Reading an antibody interface on a RimI-like acetylase

The starting design is an antibody Fv set against the ribosomal protein S18 acetylase RimI-like enzyme from Sulfitobacter. Nothing here has been tested at the bench: all structures and all effects on binding are a model's predictions.

Target sequence: MTPVMIRPARALDAGKLADILAAANSTLEWLPDLYTSAEEIKLIGIMIEANWVRMAIVDDEIAGFIARKGTEIHALALRPNLQGTGVARTLMLDAQRNAKKLGLWSYQANDRATRFYGKAGFIEVARTDGADNDAHLPDIRFEWYREEV

Starting design: VH: EVQLQESGPSLVKPSQTLSLTCSVTGDSVTSEFWSWIRKFPGNKLEYMGYISTKGSTYYHPSLKSRISITRDTSKNQYYLQLNSVTTEDTATYYCARLSLDYWGQGTSVTVSS VL: DIVLTQSPATLSVTPGDSVSLSCRASQSVDFHLHWYQQKSHESPRLLIKYMALQESGIPSRFSGSGSGTDFTLSINSVETEDFGMYFCQQSSQRPKTFGGGTKLEIK

The predicted pose of the binder on its target:
């Protein structure tokens, strides 16, 4: 089993994280191209500076990342060749370890992501027409609450 | 190139219905969300609502008893209807794409006796 | 509703000056804050999207920065074509709201 290391992203990682996000988005044929590479790097840099971003490292390479502010997950992206290998689960468990609740938005058309969130214990609580997201595509609100013992 | 053009009356009497048309070229009225915005005297901007790609609508809560946004896909147009207007509805009205990156030039509407 | 407060209401400057326009949100809008320019008898023009992303065709002298609730539009070396109204707008929560504007005028 290949170990997955989680660490905060640094400003120097922004370019590689933008490449990962672009590659992940390219597998979604229904998702329009919204931002240039330079724009994506700048947006990710803003999130890194705000300390939202943690990365998964596998074999000394960045495998994916999660961007989270408090209880809100704003992005979860993996290199396409590492989907289904437990990297996303590891990033999510890292977020869940220190939170009593989490929330996120996923596109309704993203079947892989919606199945993943369901298996991770998230519950669908709303659907929208997508007016509030960047792509203007229908999305789903998912929420997770830590179980009490 | 996306272009939007408002048309309609410049003067409406109180209690009447304000009706405006937005003509869209360079994009389809069904492929994007389309908005109405107004600017009051004194430079206050108010987002009024939108019509979605599927024809569903969102209205600003303060307007939802009086506003209707509709479309005609064969003419590539969408419309604003604002009922029971008062002088407080005097404004410049703009149509715009949802992300507010493309705006019409605006049409001035005065509500007066 | 999220209230956006712009200051100053009017900013009088000489061409060549560098200026900063402020927008403060009543609650966090993260980076979902946009800046528009409106000159007399024109429609609003998008300058900066998502706090810091310059829209295509906008001169490089315009830049945006900020965090959560406090945002700044900077104009490095104001040109005569830059005089007019500037609005911030948030898209974090419904309804979308605008600031009251800053008028940039010649001293």
């Amino acid at each position: 089993m290949t170990p997955v290391m989680i660490r905060p992203a640094r400003a120097l990682d922004a370019g590689k994280l933008a490449d990962i996000l672009a590659a992940a988005n390219s597998t979604l044929e229904w998702l329009p191209d919204l931002y240039t590479s330079a724009e994506e790097i700048k947006l990710i840099g803003i999130m890194i500076e705000a300390n939202w971003v943690r990365m998964a490292i596998v074999d000394d390479e960045i495998a994916g990342f999660i961007a989270r502010k408090g209880t809100e997950i704003h992005a979860l992206a993996l290199r396409p060749n590492l989907q289904g290998t437990g990297v996303a689960r590891t990033l999510m468990l890292d977020a869940q370890r220190n939170a009593k609740k989490l929330g996120l938005w996923s596109y309704q058309a993203n079947d892989r992501a919606t199945r993943f969130y369901g298996k991770a214990g998230f519950i669908e609580v709303a659907r929208t027409d997508g007016a509030d997201n960047d792509a203007h595509l229908p999305d789903i609100r998912f929420e997770w609450y830590r179980e009490e013992v | 190139e996306v272009q939007l053009q408002e048309s309609g009356p410049s003067l409406v009497k109180p209690s009447q219905t304000l009706s405006l048309t937005c003509s869209v070229t360079g994009d389809s009225v069904t492929s994007e969300f389309w908005s109405w915005i107004r600017k009051f005297p004194g430079n206050k901007l108010e987002y009024m609502g939108y019509i979605s790609t599927k024809g569903s609508t969102y209205y600003h809560p303060s307007l939802k008893s009086r506003i209707s946004i509709t479309r005609d896909t064969s003419k590539n147009q969408y419309y604003l209807q604002l009922n029971s207007v008062t002088t407080e509805d005097t404004a410049t009205y703009y149509c715009a794409r949802l992300s507010l990156d493309y705006w019409g030039q605006g049409t001035s509407v005065t509500v007066s006796s | 509703d999220i209230v956006l407060t712009q200051s100053p209401a009017t900013l009088s400057v000489t061409p060549g000056d560098s200026v900063s326009l402020s927008c403060r949100a009543s609650q966090s809008v993260d980076f979902h804050l946009h800046w528009y320019q409106q000159k007399s008898h024109e429609s609003p023009r998008l300058l900066i999207k998502y706090m810091a992303l310059q829209e295509s065709g906008i001169p490089s002298r315009f830049s945006g920065s900020g965090s959560g609730t406090d945002f700044t539009l900077s104009i490095n070396s104001v040109e005569t074509e830059d005089f007019g109204m500037y609005f911030c707008q948030q898209s974090s929560q419904r309804p979308k709201t605008f600031g009251g504007g800053t008028k940039l005028e010649i001293k």

Numbering is sequential along each chain. Binder residues are marked VH or VL, and residues without that mark belong to the target.

VH meets the target's loop residues Asp129, Ala131 and His136, chiefly through VH Phe33, VH Tyr50 and VH Leu98. The CDR-L2 loop of VL lies along a helix carrying Glu39, Lys42, Leu43 and Ile46, while CDR-L1 reaches Trp52 and Lys69. From CDR-L3, VL Arg94 forms salt bridges with Asp129 and Asp132. Each candidate is built from, and compared with, the working design, meaning the best one so far.

1. What happens with VH L98S in CDR-H3 and VL D30L in CDR-L1? Result: the candidate is far inferior by the score, and the model cannot place it reliably. VH Leu98 rests against Ala131 and His136, while VL Asp30 touches Trp52 and pairs with Lys69. The swaps remove nonpolar bulk at one site and a matching charge at the other, so either could be responsible.

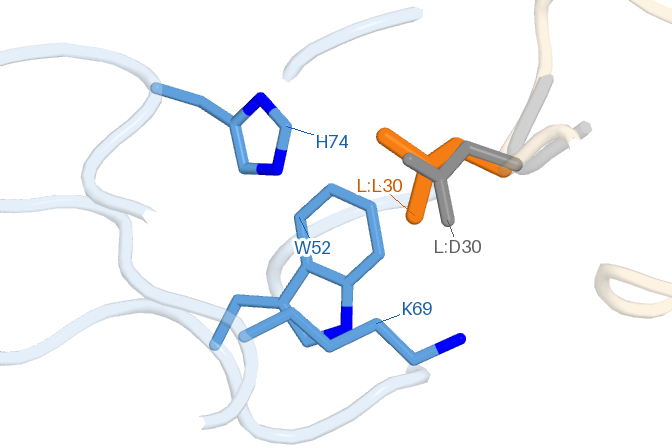
VL D30L is shown near target Trp52, Lys69 and His74, with the old side chain gray, the new one orange and target residues blue. Here and below, any dashes link polar atoms that lie close in one sampled model; the text follows the consensus of the predictions, so the two can differ.

2. How does VL L53S, in CDR-L2, fare? Result: it is predicted to destabilize the complex greatly, leaving no dependable binding arrangement. VL Leu53 nestles among Tyr35, Glu39, Lys42 and Leu43. Even the charged members of that group have carbon stems to lean on, and serine is probably too short and polar to fill the space.

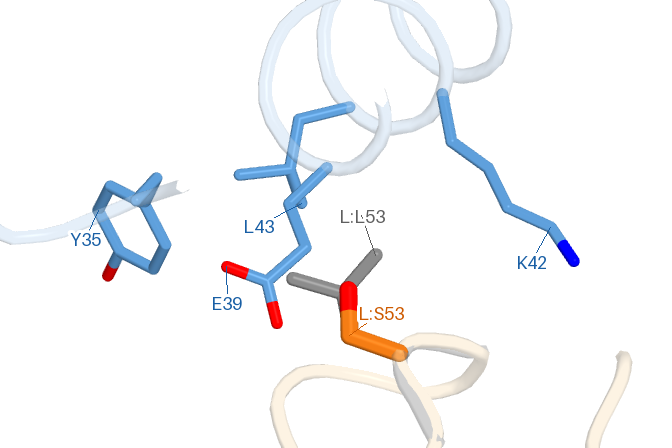
VL L53S is laid onto the earlier design's pose beside target Tyr35, Glu39, Lys42 and Leu43.

3. What follows from three CDR-L2 swaps, VL Y50S, M51L and L53W? Result: by the score, this candidate is far inferior, and its placement is uncertain. VL Tyr50 touches Tyr35 and hydrogen-bonds to Asp134, and VL Met51 lies against Ile46. Serine would lack tyrosine's reach, and tryptophan may crowd the niche of VL Leu53, but the effects cannot be separated.

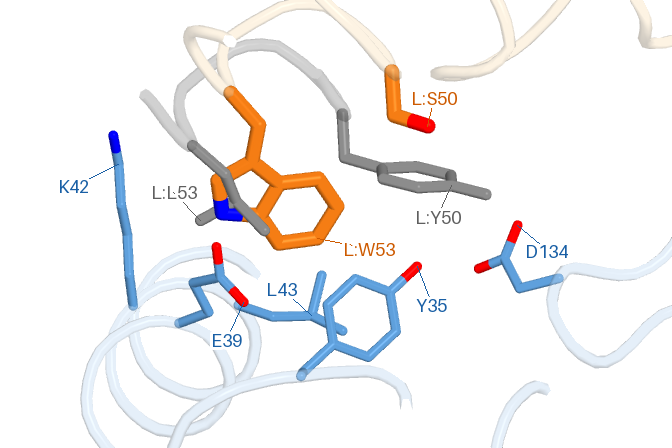
VL L53W and Y50S appear with target Tyr35, Glu39, Lys42, Leu43 and Asp134.

4. What about VL A52F in CDR-L2 with VL R94D in CDR-L3? Result: a large destabilization is predicted, with no convincing fit to the target. VL Ala52 sits close enough to Lys42 for a backbone hydrogen bond, so a phenyl ring may lack room. Aspartate at VL 94 would put a negative charge where arginine pairs with Asp129 and Asp132, inviting repulsion.

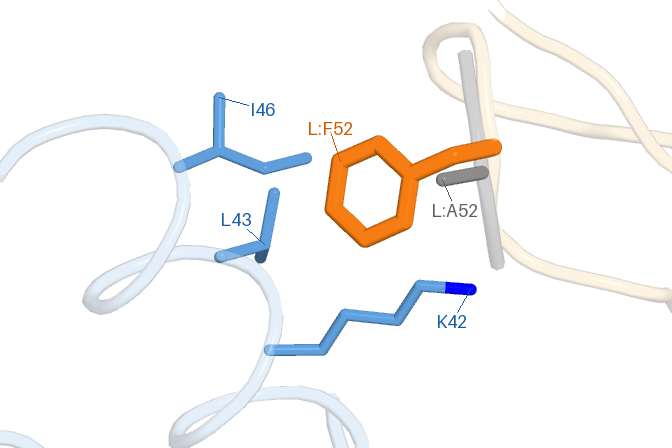
VL A52F is drawn with target Lys42, Leu43 and Ile46.

5. How do VH Y50D in CDR-H2, VL K49E in the framework and VL Y50K in CDR-L2 act together? Result: the candidate is much inferior by the score. VH Asp50 gives up tyrosine's contacts with Asp129 and Ala131. VL Glu49 loses the salt bridge to Glu39 and only grazes Tyr35, whereas VL Lys50 still touches Tyr35 and pairs with Asp134. CDR-L1 also trades some contacts for others. The new salt bridge apparently cannot offset the losses and the two acids brought toward an acidic surface.

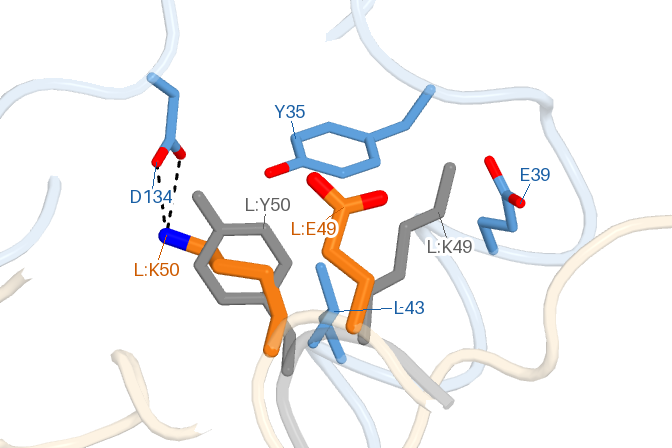
VL Y50K and K49E are shown with target Tyr35, Glu39, Leu43 and Asp134.

6. What does VH F33Y do in CDR-H1? Result: it is predicted to destabilize the complex severely, and no trustworthy arrangement emerges. VH Phe33 sits against Asp129, Ala131 and His136. Tyrosine adds only a hydroxyl, which suggests a snug site with little tolerance for added length or polarity.

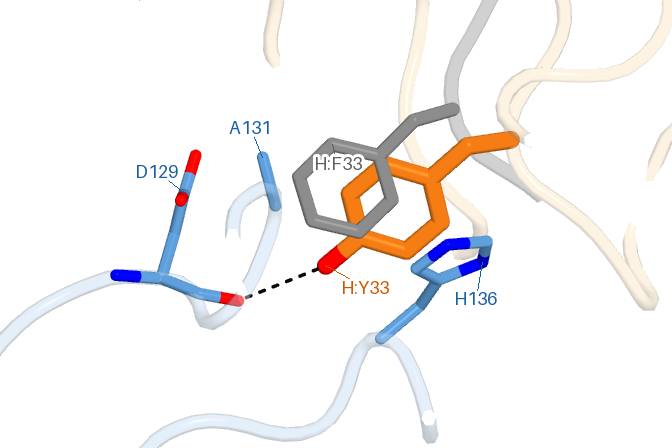
VH F33Y appears beside target Asp129, Ala131 and His136.

7. Where does VH L98E in CDR-H3, combined with VL A52G in CDR-L2, lead? Result: the pair is far inferior by the score, and the model is unsure how it binds. Glutamate would replace leucine's packing on Ala131 and His136 with a charge beside an already acidic loop. Glycine may loosen the backbone that bonds to Lys42. Both explanations are plausible.

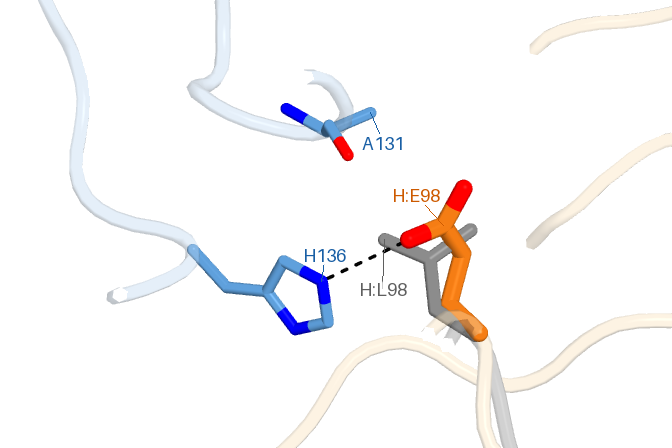
VH L98E is drawn with target Ala131 and His136.

8. What comes of VH L98I in CDR-H3 with VL Y50W in CDR-L2? Result: the swaps are predicted to destabilize the complex. VH Ile98 keeps His136 but loses Ala131, perhaps because it branches closer to the backbone. VL Trp50 touches Tyr35 and Asp134, but its hydrogen bond goes to Tyr35 instead of Asp134. VH Glu32 also loses its bond to His136, and VL Asp30 its contact with Trp52.

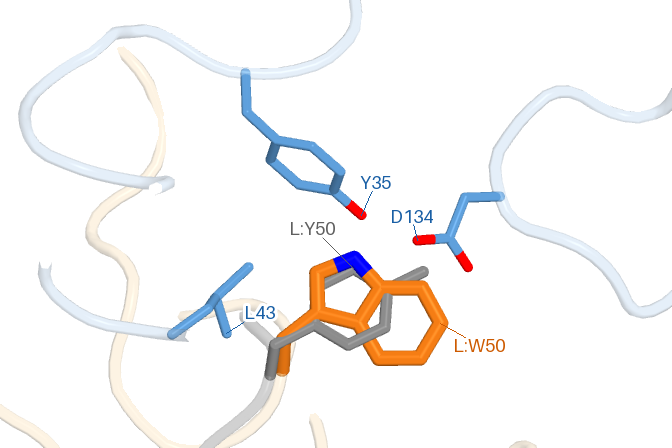
VL Y50W is shown with target Tyr35, Leu43 and Asp134.

9. How do VL H32R in CDR-L1 and VL S92F in CDR-L3 fare? Result: the candidate is superior by the score and becomes the working design. Neither original residue holds a steady contact, nor does VL Phe92. VL Arg32, however, forms a salt bridge with Asp134, and VL Phe31 gains contact with Ile46. A long, positive side chain suits this acidic loop, though neither swap is tested alone.

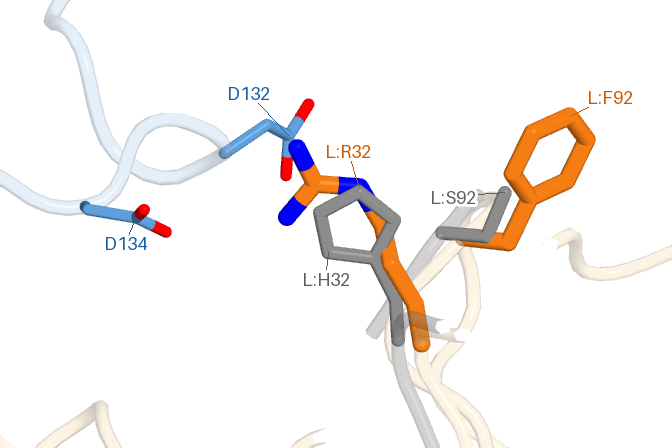
VL H32R and S92F appear with target Asp132 and Asp134.

10. What is the effect of VH F33H in CDR-H1? Result: the complex is predicted to be destabilized. Histidine keeps Ala131 and hydrogen-bonds to the backbone of Asp129, but loses phenylalanine's packing on Asp129 and His136. Together with the tyrosine result, this suggests that a well-fitted nonpolar ring matters more here than a polar group.

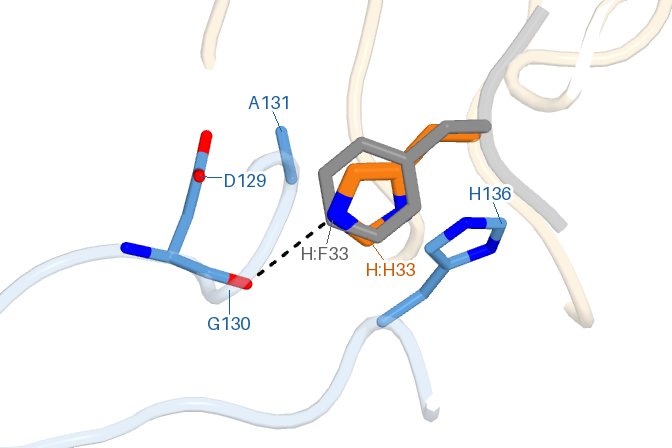
VH F33H is drawn with target Asp129, Gly130, Ala131 and His136.

11. What does the charge reversal VH E32R do in CDR-H1? Result: the candidate is about level by the score, and the working design stays. Arginine finds no steady partner, and His136 loses its hydrogen bonds from both VH Glu32 and VH Ser99. Those bonds seem to contribute little.

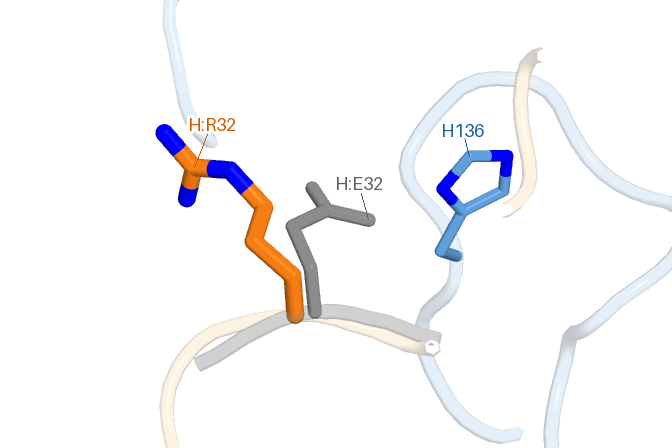
VH E32R is shown with target His136.

12. What happens with VL A52V in CDR-L2? Result: it is predicted to stabilize the complex and is carried forward. In the working design, alanine only brushes Lys42 and Ile46, while valine packs against both. A modest increase in nonpolar bulk appears to fill a gap, and the gain comes even though VL Lys49 loses its salt bridge to Glu39.

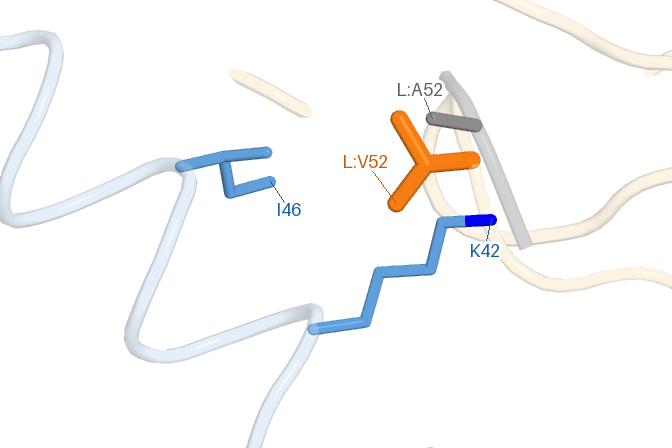
VL A52V appears beside target Lys42 and Ile46.

13. How do VH E32S in CDR-H1, VH L98V in CDR-H3 and VL S28V in CDR-L1 combine? Result: they are far inferior by the score. VH Ser32 loses His136, VH Val98 loses Ala131 as isoleucine did, and VL Val28 cannot keep serine's hydrogen bond to Lys69. VL Asp30 also leaves Trp52, although VL Lys49 regains Glu39 and VL Tyr50 gains packing on Asp134. Since VH 32 tolerated arginine, the other swaps are likelier causes.

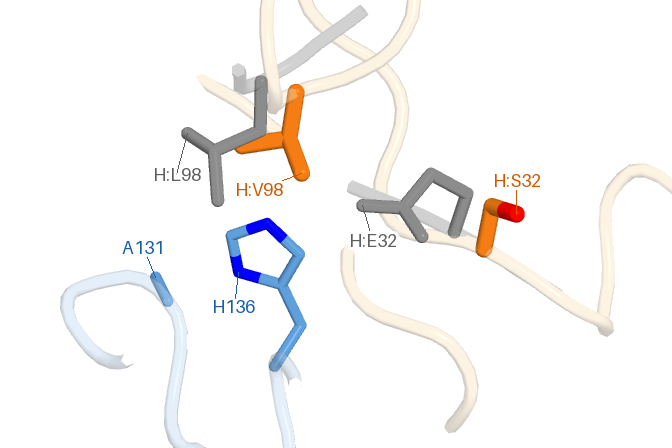
VH L98V and E32S are drawn with target Ala131 and His136.

14. What about VH K54E in CDR-H2? Result: predicted stability is essentially unchanged, and the swap is not kept. Neither lysine nor glutamate has a steady contact with the target, which probably explains why the sign of the charge matters so little.

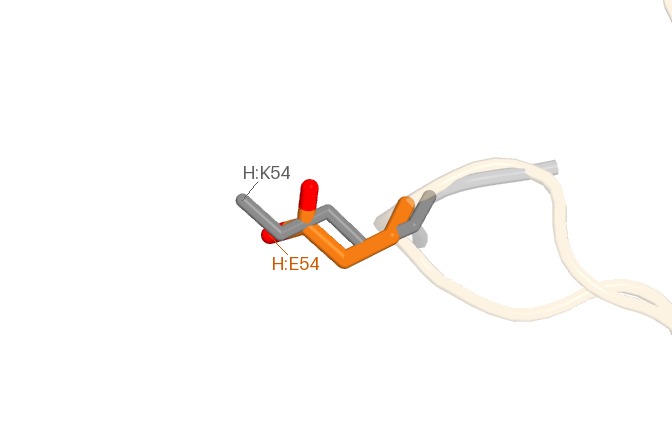
VH K54E is shown with no target residue close enough to draw.

15. What follows from VH S52G in CDR-H2, VL V29I in CDR-L1 and VL Q54L in CDR-L2? Result: this candidate is superior by the score and takes over as the working design. VH 52 loses a faint touch on Asp129, VL 29 stays out of contact, and VL 54 still only skims Glu39. These contacts do not explain the gain. Nearby, though, VH Ser56 now packs against Asp129 and hydrogen-bonds to it, so the benefit may be indirect.

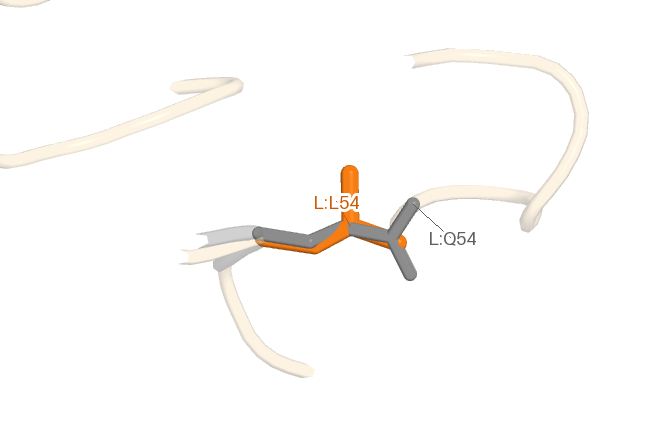
VL Q54L appears with no target residue near enough to draw.

16. How does VL L53K in CDR-L2 fare alongside VL R94Y in CDR-L3? Result: the pair is predicted to destabilize the complex heavily, and its position on the target is unresolved. Lysine would put a charge into leucine's niche beside Lys42 and Leu43, while tyrosine cannot replace arginine's salt bridge to Asp132. Either change could be costly.

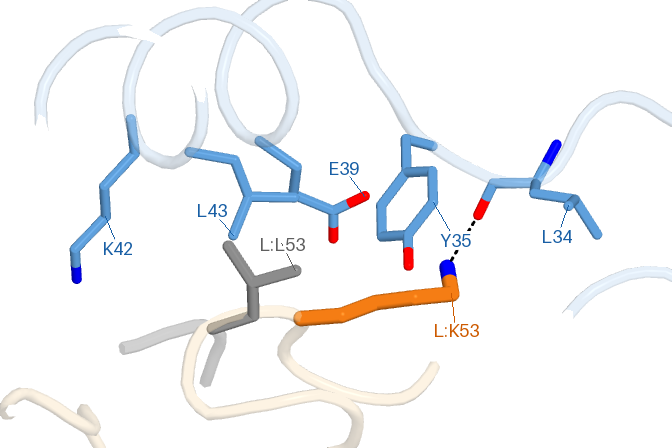
VL L53K is drawn with target Leu34, Tyr35, Glu39, Lys42 and Leu43.

The best design overall is candidate 15, which carries VH S52G and VL V29I, H32R, A52V, Q54L and S92F. It is far superior to the start by the score, and its interface is predicted with confidence. The salt bridge from VL Arg32 is not among its final contacts, so that pairing remains uncertain.

Final design: VH: EVQLQESGPSLVKPSQTLSLTCSVTGDSVTSEFWSWIRKFPGNKLEYMGYIGTKGSTYYHPSLKSRISITRDTSKNQYYLQLNSVTTEDTATYYCARLSLDYWGQGTSVTVSS VL: DIVLTQSPATLSVTPGDSVSLSCRASQSIDFRLHWYQQKSHESPRLLIKYMVLLESGIPSRFSGSGSGTDFTLSINSVETEDFGMYFCQQSFQRPKTFGGGTKLEIK

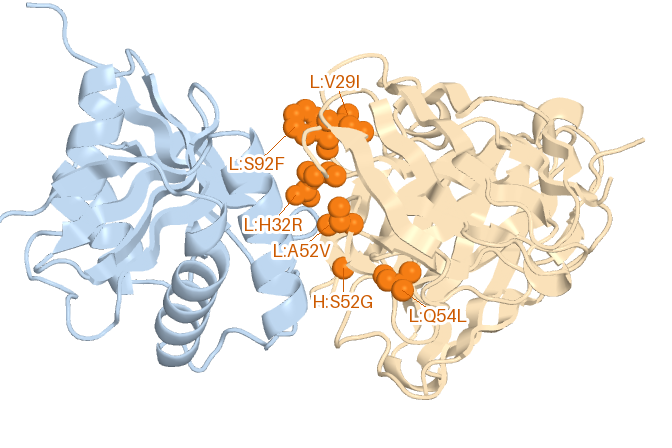
The whole final complex has the target in pale blue, the binder in pale orange and side chains that differ from the start as orange spheres.

What does this target want from a binder? The predictions favor closely fitted nonpolar side chains at two patches. Along the helix, these are VL Leu53 among Tyr35, Glu39, Lys42 and Leu43, and VL Val52 against Lys42 and Ile46, with VL Met51 and VL Phe31 also covering Ile46. At Ala131 and His136, they are VH Phe33 and VH Leu98.

Around those patches, the favored designs offer hydroxyls and positive charge to the acidic loop: VH Tyr50 and VH Ser56 for Asp129, VL Tyr50 for Asp134, and VL Arg94 for Asp132. Lys69 is met by VL Ser28 and the negative charge of VL Asp30. VH 32 and VH 54 appear permissive.

Single swaps argue most directly against a polar ring at VH 33 or a small polar residue at VL 53. Combined swaps suggest, less firmly, avoiding replacements for VH Leu98, either Tyr50 or VL Arg94, as well as a bulky ring at VL 52 and new acids facing the aspartate-rich loop.